# Reading a minibinder's interface with Shewanella glycerate kinase

The target is glycerate kinase from Shewanella, possibly a single domain of it.

Target sequence: MQYRIYILDVSPWGCGFQGEVAAQCDNGAPVWFYYQGNDQQAKQRFPINQWVTVELFGRLAKANLQTDIIEHRQSLQFPKHNCHFEASGQIVEITQTPDDTVYLLRSSFTLPFDNELGTSPISRGHWVNVTGELWATNWQT

Starting binder sequence: RKSEKKYVKKLIEMAEEKSGDPEELVKEGVKALKEEGVSDEAILWVVGALIRYLFHNGAIDKETAKKLFAEVIKLVKQ

Backbone model:
């Protein structure tokens, strides 16, 4: 899933293969994500104070059914100001690949995720709360 | 892969049960995965996920997480 986001800051972790980006959507909502790559590649991919198009994916995610059906919530939030997100919304698609099952969350920000840490069976049409790590994929390489 | 997924869950569960030093948890994780014959690349992913988990739950700060990543790289190459 591709997104237009505005780059606020890039923080390489110093290991030469990952770091994090602080960004925001068109509406100003925060988006924080990890990337895989060296420091030079990160600076080229995520120029500060510019709009970029990125593909984002929720990894090591855990979905739980929303128990309060009176108020079904749709949100994407970064409450700790890091790449660990909290989201809520409806599962609108489930795709089986040879390696993974991919769930599509319809929220304030439509997001694919892996449900890798999930323990509950999740089906299309379910309303869920999801936590996980937000990642940019290496679509430009 | 399947083994990577179960190892990530295992290490996260261990971290939740232990009140130990994060550095020791990371070192123990690398050692255990090496003994299981897990590839260097997979060890980096699995133990890296543990480090990010500790950072996300507030057990370590970002600077500590970065130091632990550097240490994992060294330990994997031994």

All structures and outcomes here are computed predictions, and none comes from an experiment.

## Helix 4 and the target's W13 loop

Problem, trial 1. Up, down or flat: predicted binding after F69R in the binder's helix 4?

Solution. Down, by a lot, so the starting design stays. The binder's F69 lies against the target's W13, C15, F17 and Q18, whereas arginine touches only W13. The binder's R52 and H56 also lose their hydrogen bonds to the target's Q18 and Y34. A charged group probably suits this largely nonpolar patch poorly.

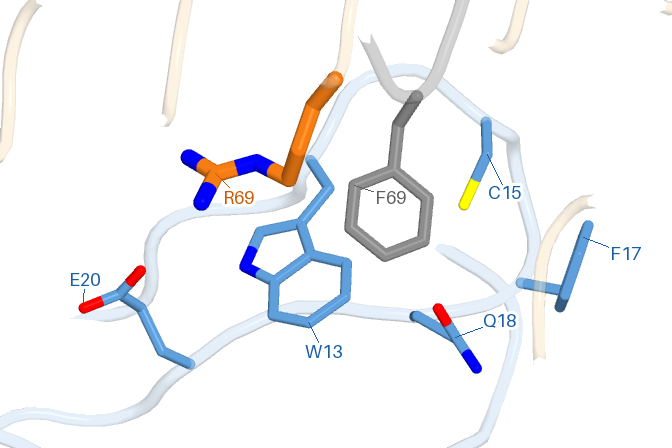
F69R beside the target's W13, C15, F17, Q18 and E20, with the old side chain gray, the new one orange and target residues blue. In every panel, a dashed line is a polar contact in that particular model; the text goes by what most predictions agree on, which may be fewer bonds.

Problem, trial 2. Would you say A65V, also in helix 4, moves predicted affinity up or down?

Solution. Sharply down, and it is dropped. The binder's A65 rests on the target's W13, but the larger valine finds no steady contact. The binder's F55 also leaves W13, and its H56 leaves the target's Y34. The fit may be too close for a branched side chain.

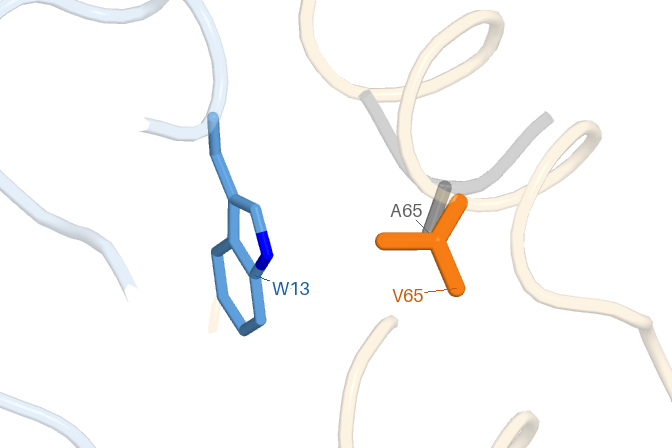
A65V next to the target's W13.

## Helix 3 and the target's strands

Problem, trial 3. Is complex formation predicted to be favored or disfavored by H56Y in helix 3?

Solution. Disfavored, so histidine stays. The binder's H56 hydrogen-bonds to the target's Y34, makes a backbone hydrogen bond with K80, and touches H84 and E133. Tyrosine keeps only the H84 contact, perhaps because its longer side chain cannot place a polar group where histidine does.

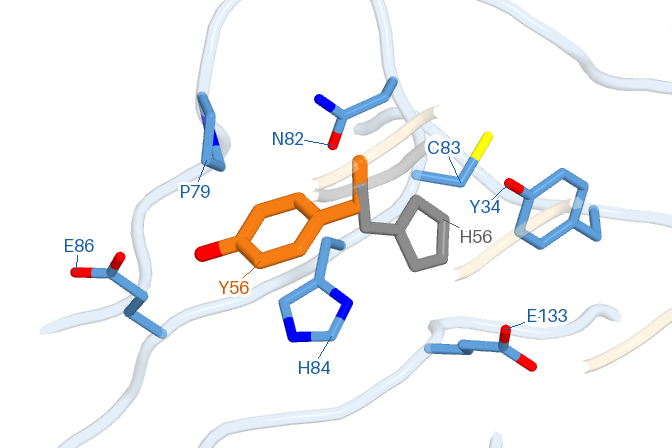
H56Y among target residues including Y34, H84 and E133.

Problem, trial 4. Imagine a binder that differs from the best design so far only by R52Y in helix 3. How would its predicted affinity compare?

Solution. It is far lower, and R52 stays. This arginine forms a salt bridge with the target's E133, hydrogen-bonds to Q18 and lies against W13, Y34 and W135. The tyrosine cannot be placed with confidence, so its contacts are unknown, but a neutral ring could not preserve the salt bridge.

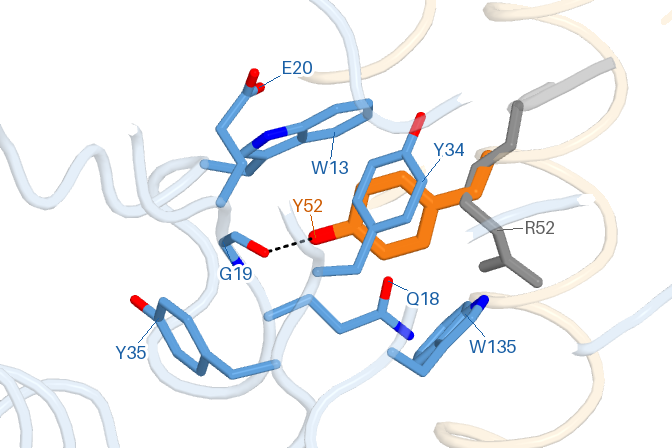
R52Y with target residues including W13, Q18, Y34 and W135.

Problem, trial 5. Is the L44K variant, changed in helix 3, expected to bind worse?

Solution. No, better, and L44K is carried forward. Leucine has no steady target contact, while lysine reaches the target's F17. Its long carbon chain can plausibly lie on the ring and leave the charged tip in water. Elsewhere, the binder's K9 gains contact with the target's E116, while its R52 loses contact with W13.

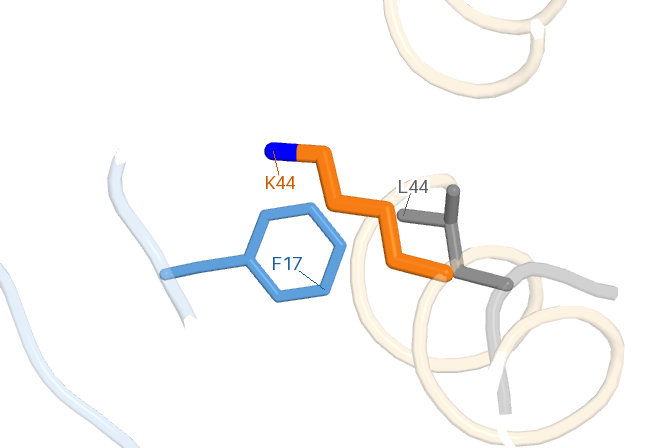
L44K beside the target's F17.

Problem, trial 6. In which direction does K5V+R52I+Y53F, spanning helices 1 and 3, push predicted binding?

Solution. Downward, and the set is discarded. On the binder, V5 touches the target's D100 without lysine's salt bridge, and F53 meets L117 as tyrosine does. I52 touches the target's W13, Y34, L60, E133 and W135 and removes a positive charge near its R59, but gives up the E133 salt bridge and Q18 hydrogen bond. The lost charge pairs are a likely cause, though no mutation is isolated.

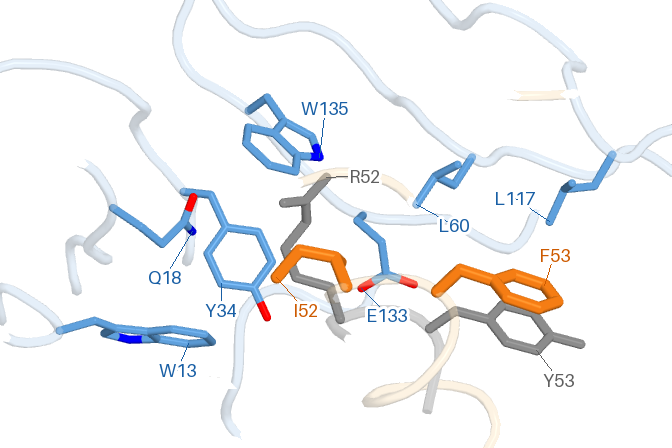
R52I+Y53F with target residues including Q18, Y34, L117, E133 and W135.

## Side chains around the target's W13

Problem, trial 7. Does predicted binding rise, fall or stay flat after F55P in helix 3?

Solution. It falls steeply, so F55 stays. The binder's ring lies against the target's W13 and N82, and proline holds neither. The neighboring H56 also loses the target's Y34 and E133. Proline lacks a backbone amide hydrogen, so distortion of the helix may add to the cost of removing the ring.

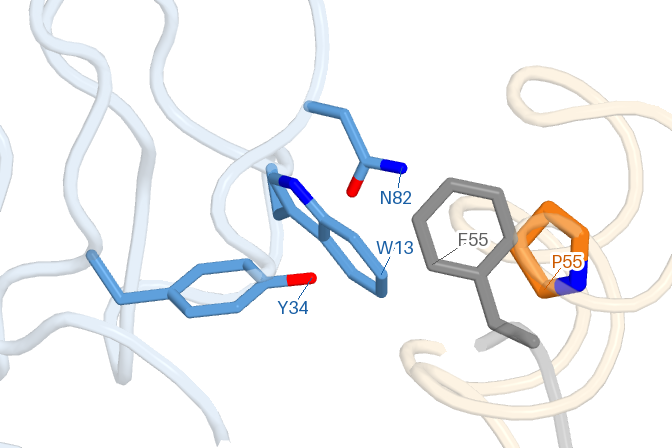
F55P near the target's W13, Y34 and N82.

Problem, trial 8. What is your view: does K66R in helix 4 raise or lower predicted affinity?

Solution. It lowers it, and lysine is kept. Both side chains are positive and both touch the target's W13, so the contacts leave this loss unexplained.

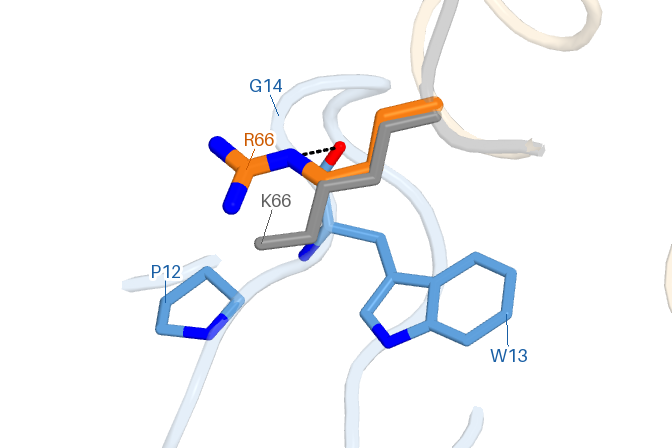
K66R beside the target's P12, W13 and G14.

## Contacts along helices 3 and 4

Problem, trial 9. Does the model favor or disfavor the complex after W45N+A70K+I73V, in helices 3 and 4?

Solution. It favors it, and all three mutations join L44K in the best design so far. The binder's W45 lies against the target's Q36 and W135, while asparagine only grazes Q36. K70 reaches the target's G14, where alanine has no steady contact, and V73 touches C15 as well as the F17 that isoleucine meets. A closer fit to this loop may outweigh the lost tryptophan contacts, but the credit cannot be divided.

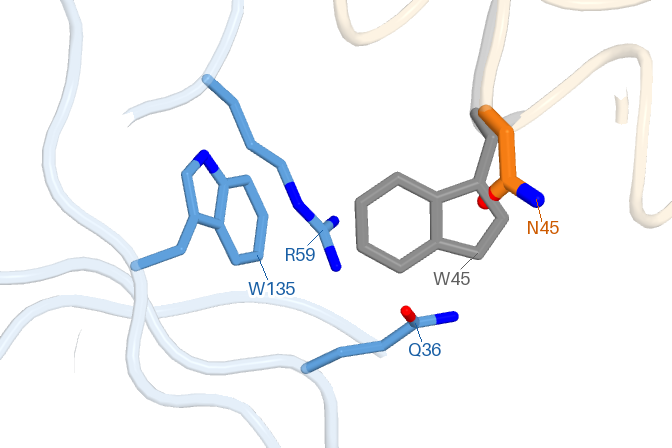
W45N near the target's Q36, R59 and W135.

Problem, trial 10. Suppose the best design so far takes only A65P in helix 4. How does its modelled affinity compare?

Solution. It is lower, so alanine stays. Proline still touches the target's W13, but the binder's F55 loses W13 and N82, and its H56 loses the backbone hydrogen bond with K80. As with valine, the disruption reaches helix 3, suggesting that alanine's small, helix-friendly shape lets both helices settle around W13.

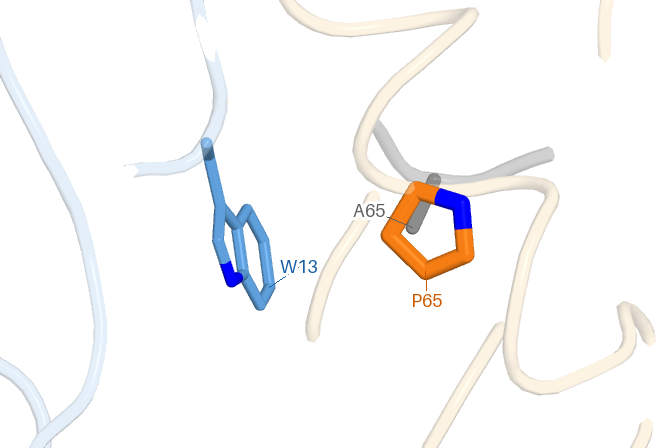
A65P against the target's W13.

Problem, trial 11. Is E24D+V46I+F69L, spread over helices 2, 3 and 4, predicted to bind worse?

Solution. No, about equally, and it is not adopted. Binder positions 24 and 46 have no steady target contact before or after. L69 loses the target's Q18 but keeps W13, C15 and F17, so leucine appears to cover the nonpolar patch adequately.

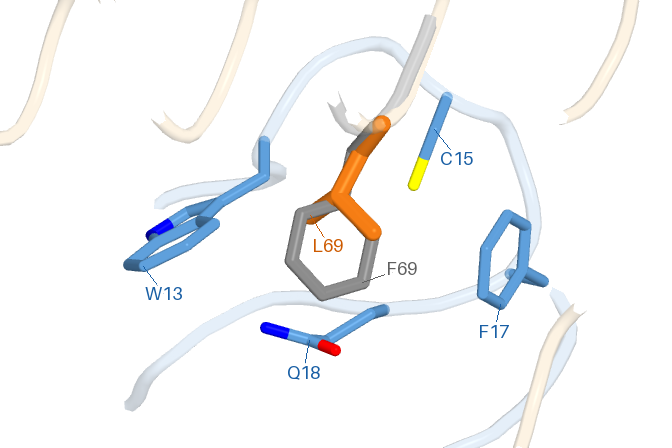
F69L with the target's W13, C15, F17 and Q18.

Problem, trial 12. Which way does K9H+A49L+F55Q, in helices 1 and 3, move computed binding?

Solution. Far downward, and the set is rejected. The binder's H9 hydrogen-bonds to the target's E116 but lacks lysine's salt bridge. L49 meets the target's R59 and L60, where alanine only brushes L60. Q55 merely skims the target's W13 and Y34, giving up phenylalanine's hold on W13 and N82, and the binder's H56 loses its hydrogen bonds to Y34 and K80. This resembles F55P, hinting that the ring supports its neighbor, though the other mutations may contribute.

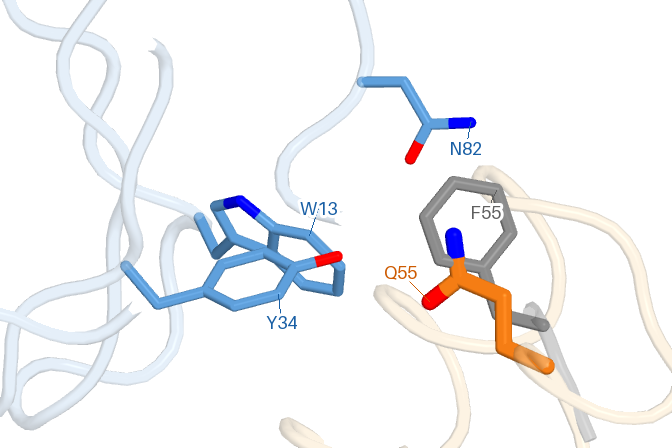
F55Q near the target's W13, Y34 and N82.

## The patch around the target's F17

Problem, trial 13. Up, down or flat: expected binding after F69M in helix 4?

Solution. Flat, so F69 stays. Methionine preserves the contacts with the target's W13, C15, F17 and Q18, and the binder's K70 gains one with C15. Nonpolar bulk seems to matter more here than an aromatic ring.

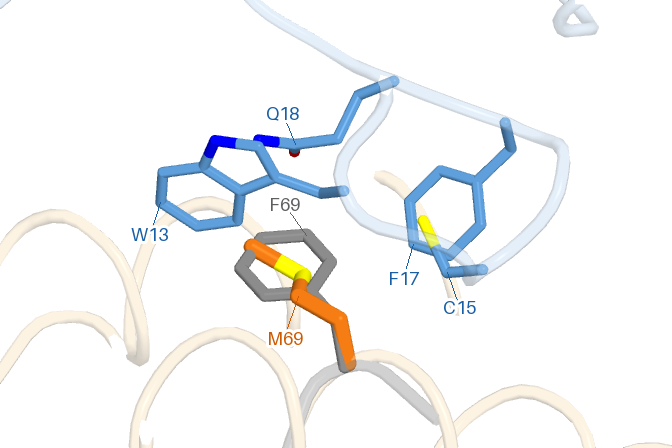
F69M against the target's W13, C15, F17 and Q18.

Problem, trial 14. Do you expect K44R in helix 3 to push modelled affinity up or down?

Solution. Neither, it seems, and K44 is retained. Arginine rests on the target's F17 as lysine does. Either long, positive side chain apparently serves, unlike the original leucine.

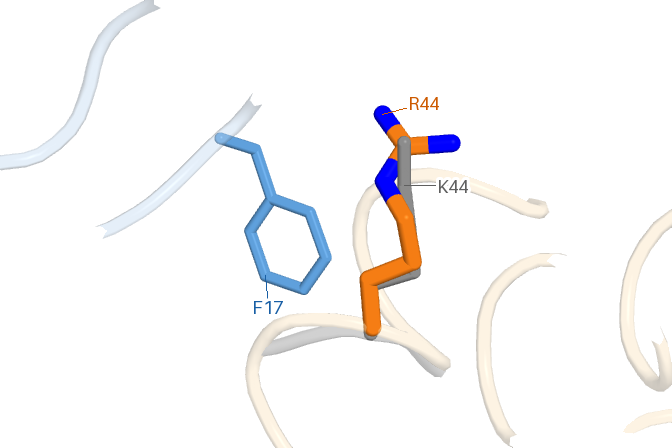
K44R beside the target's F17.

Problem, trial 15. Is the predicted complex favored or disfavored by F69L alone?

Solution. Neither, and the best design so far is unchanged. Leucine again covers the target's W13, C15 and F17 without reaching Q18, while the binder's K62 picks up W13. This shows that its tolerance in trial 11 does not depend on the accompanying mutations.

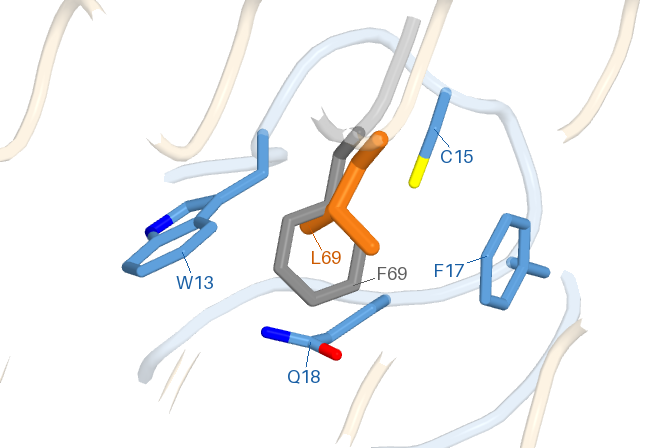
F69L on its own, with the target's W13, C15, F17 and Q18.

## Helices 1, 3 and 4 across the target's face

Problem, trial 16. Picture R52Y again, now in the design carrying L44K+W45N+A70K+I73V. How would predicted affinity compare with that design's?

Solution. It is much lower, so arginine stays. This time tyrosine takes a clear position against the target's W13, Q18, Y34 and W135, and even keeps a hydrogen bond to Q18. The E133 salt bridge is gone, however, and the binder's F55 and H56 lose contacts with the target's N82 and Y34. Every replacement tried at position 52 removes the charge, which suggests that extra nonpolar contact cannot substitute for it.

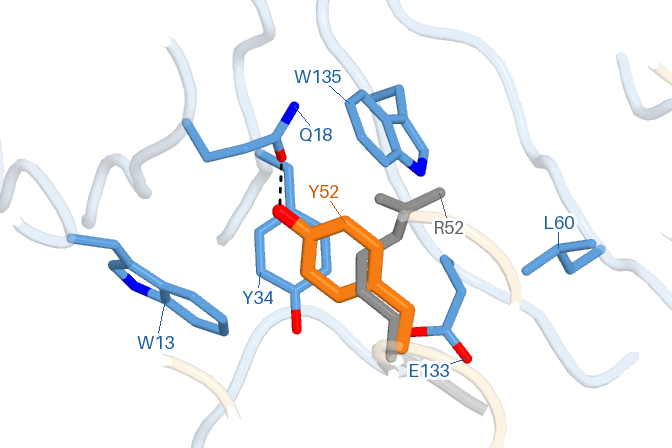
R52Y among the target's W13, Q18, Y34, L60, E133 and W135.

Problem, trial 17. Will K2R+K62I+F69Y, in helices 1 and 4, bind worse according to the prediction?

Solution. Yes, worse, and it is not kept. The binder's R2 still touches the target's D99 but loses lysine's hydrogen bond to the P98 backbone. I62 trades a salt bridge with the target's E20 for contact with W13, while Y69 keeps phenylalanine's partners. The binder's K9 also loses its salt bridge to E116, and its R52 the hydrogen bond to Q18. These polar losses may explain the drop, but no single mutation can be blamed.

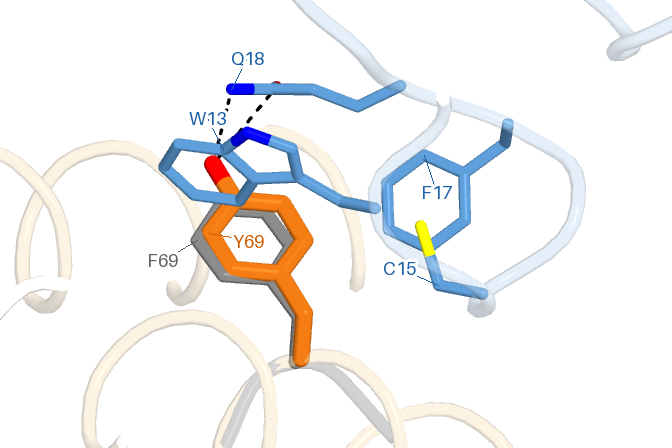
F69Y with the target's W13, C15, F17 and Q18.

## What this target wants from a binder

The best design overall carries L44K+W45N+A70K+I73V. It is predicted to bind far better than the start, with a confidently modelled interface.

Final binder sequence: RKSEKKYVKKLIEMAEEKSGDPEELVKEGVKALKEEGVSDEAIKNVVGALIRYLFHNGAIDKETAKKLFKEVVKLVKQ

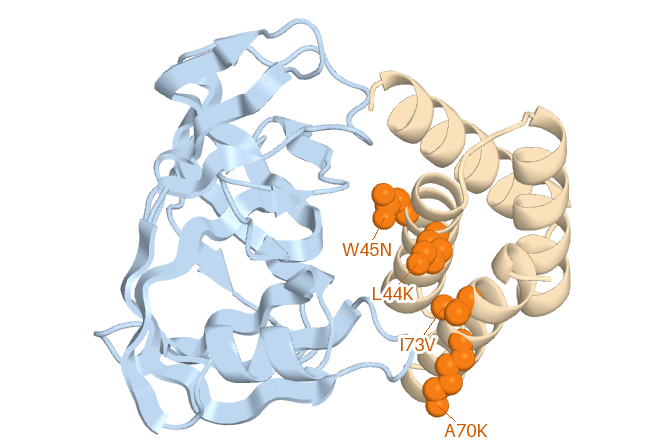
The whole final complex, with the target pale blue, the binder pale orange and side chains that differ from the start as orange spheres.

The predictions favor a snug, largely nonpolar fit around the target's W13, C15 and F17. On the binder, that means phenylalanine at 55, a small alanine at 65, and phenylalanine, leucine or methionine at 69. Lysine is preferred to arginine at 66, while either works at 44, against F17. N45, K70 and V73 are favored as a group.

They also favor specific polar partners. The binder's R52 pairs with the target's E133 and Q18, and its H56 hydrogen-bonds to Y34 and K80. Binder lysines 2, 5 and 9 meet the target's acidic loops at D99, D100 and E116, and lysine 62 pairs with E20, although these lysines are changed only alongside other mutations.

The changes to avoid, by these predictions, are arginine at 69, valine or proline at 65, loss of the ring at 55, tyrosine at 56, and trading the charge at 52 for nonpolar bulk.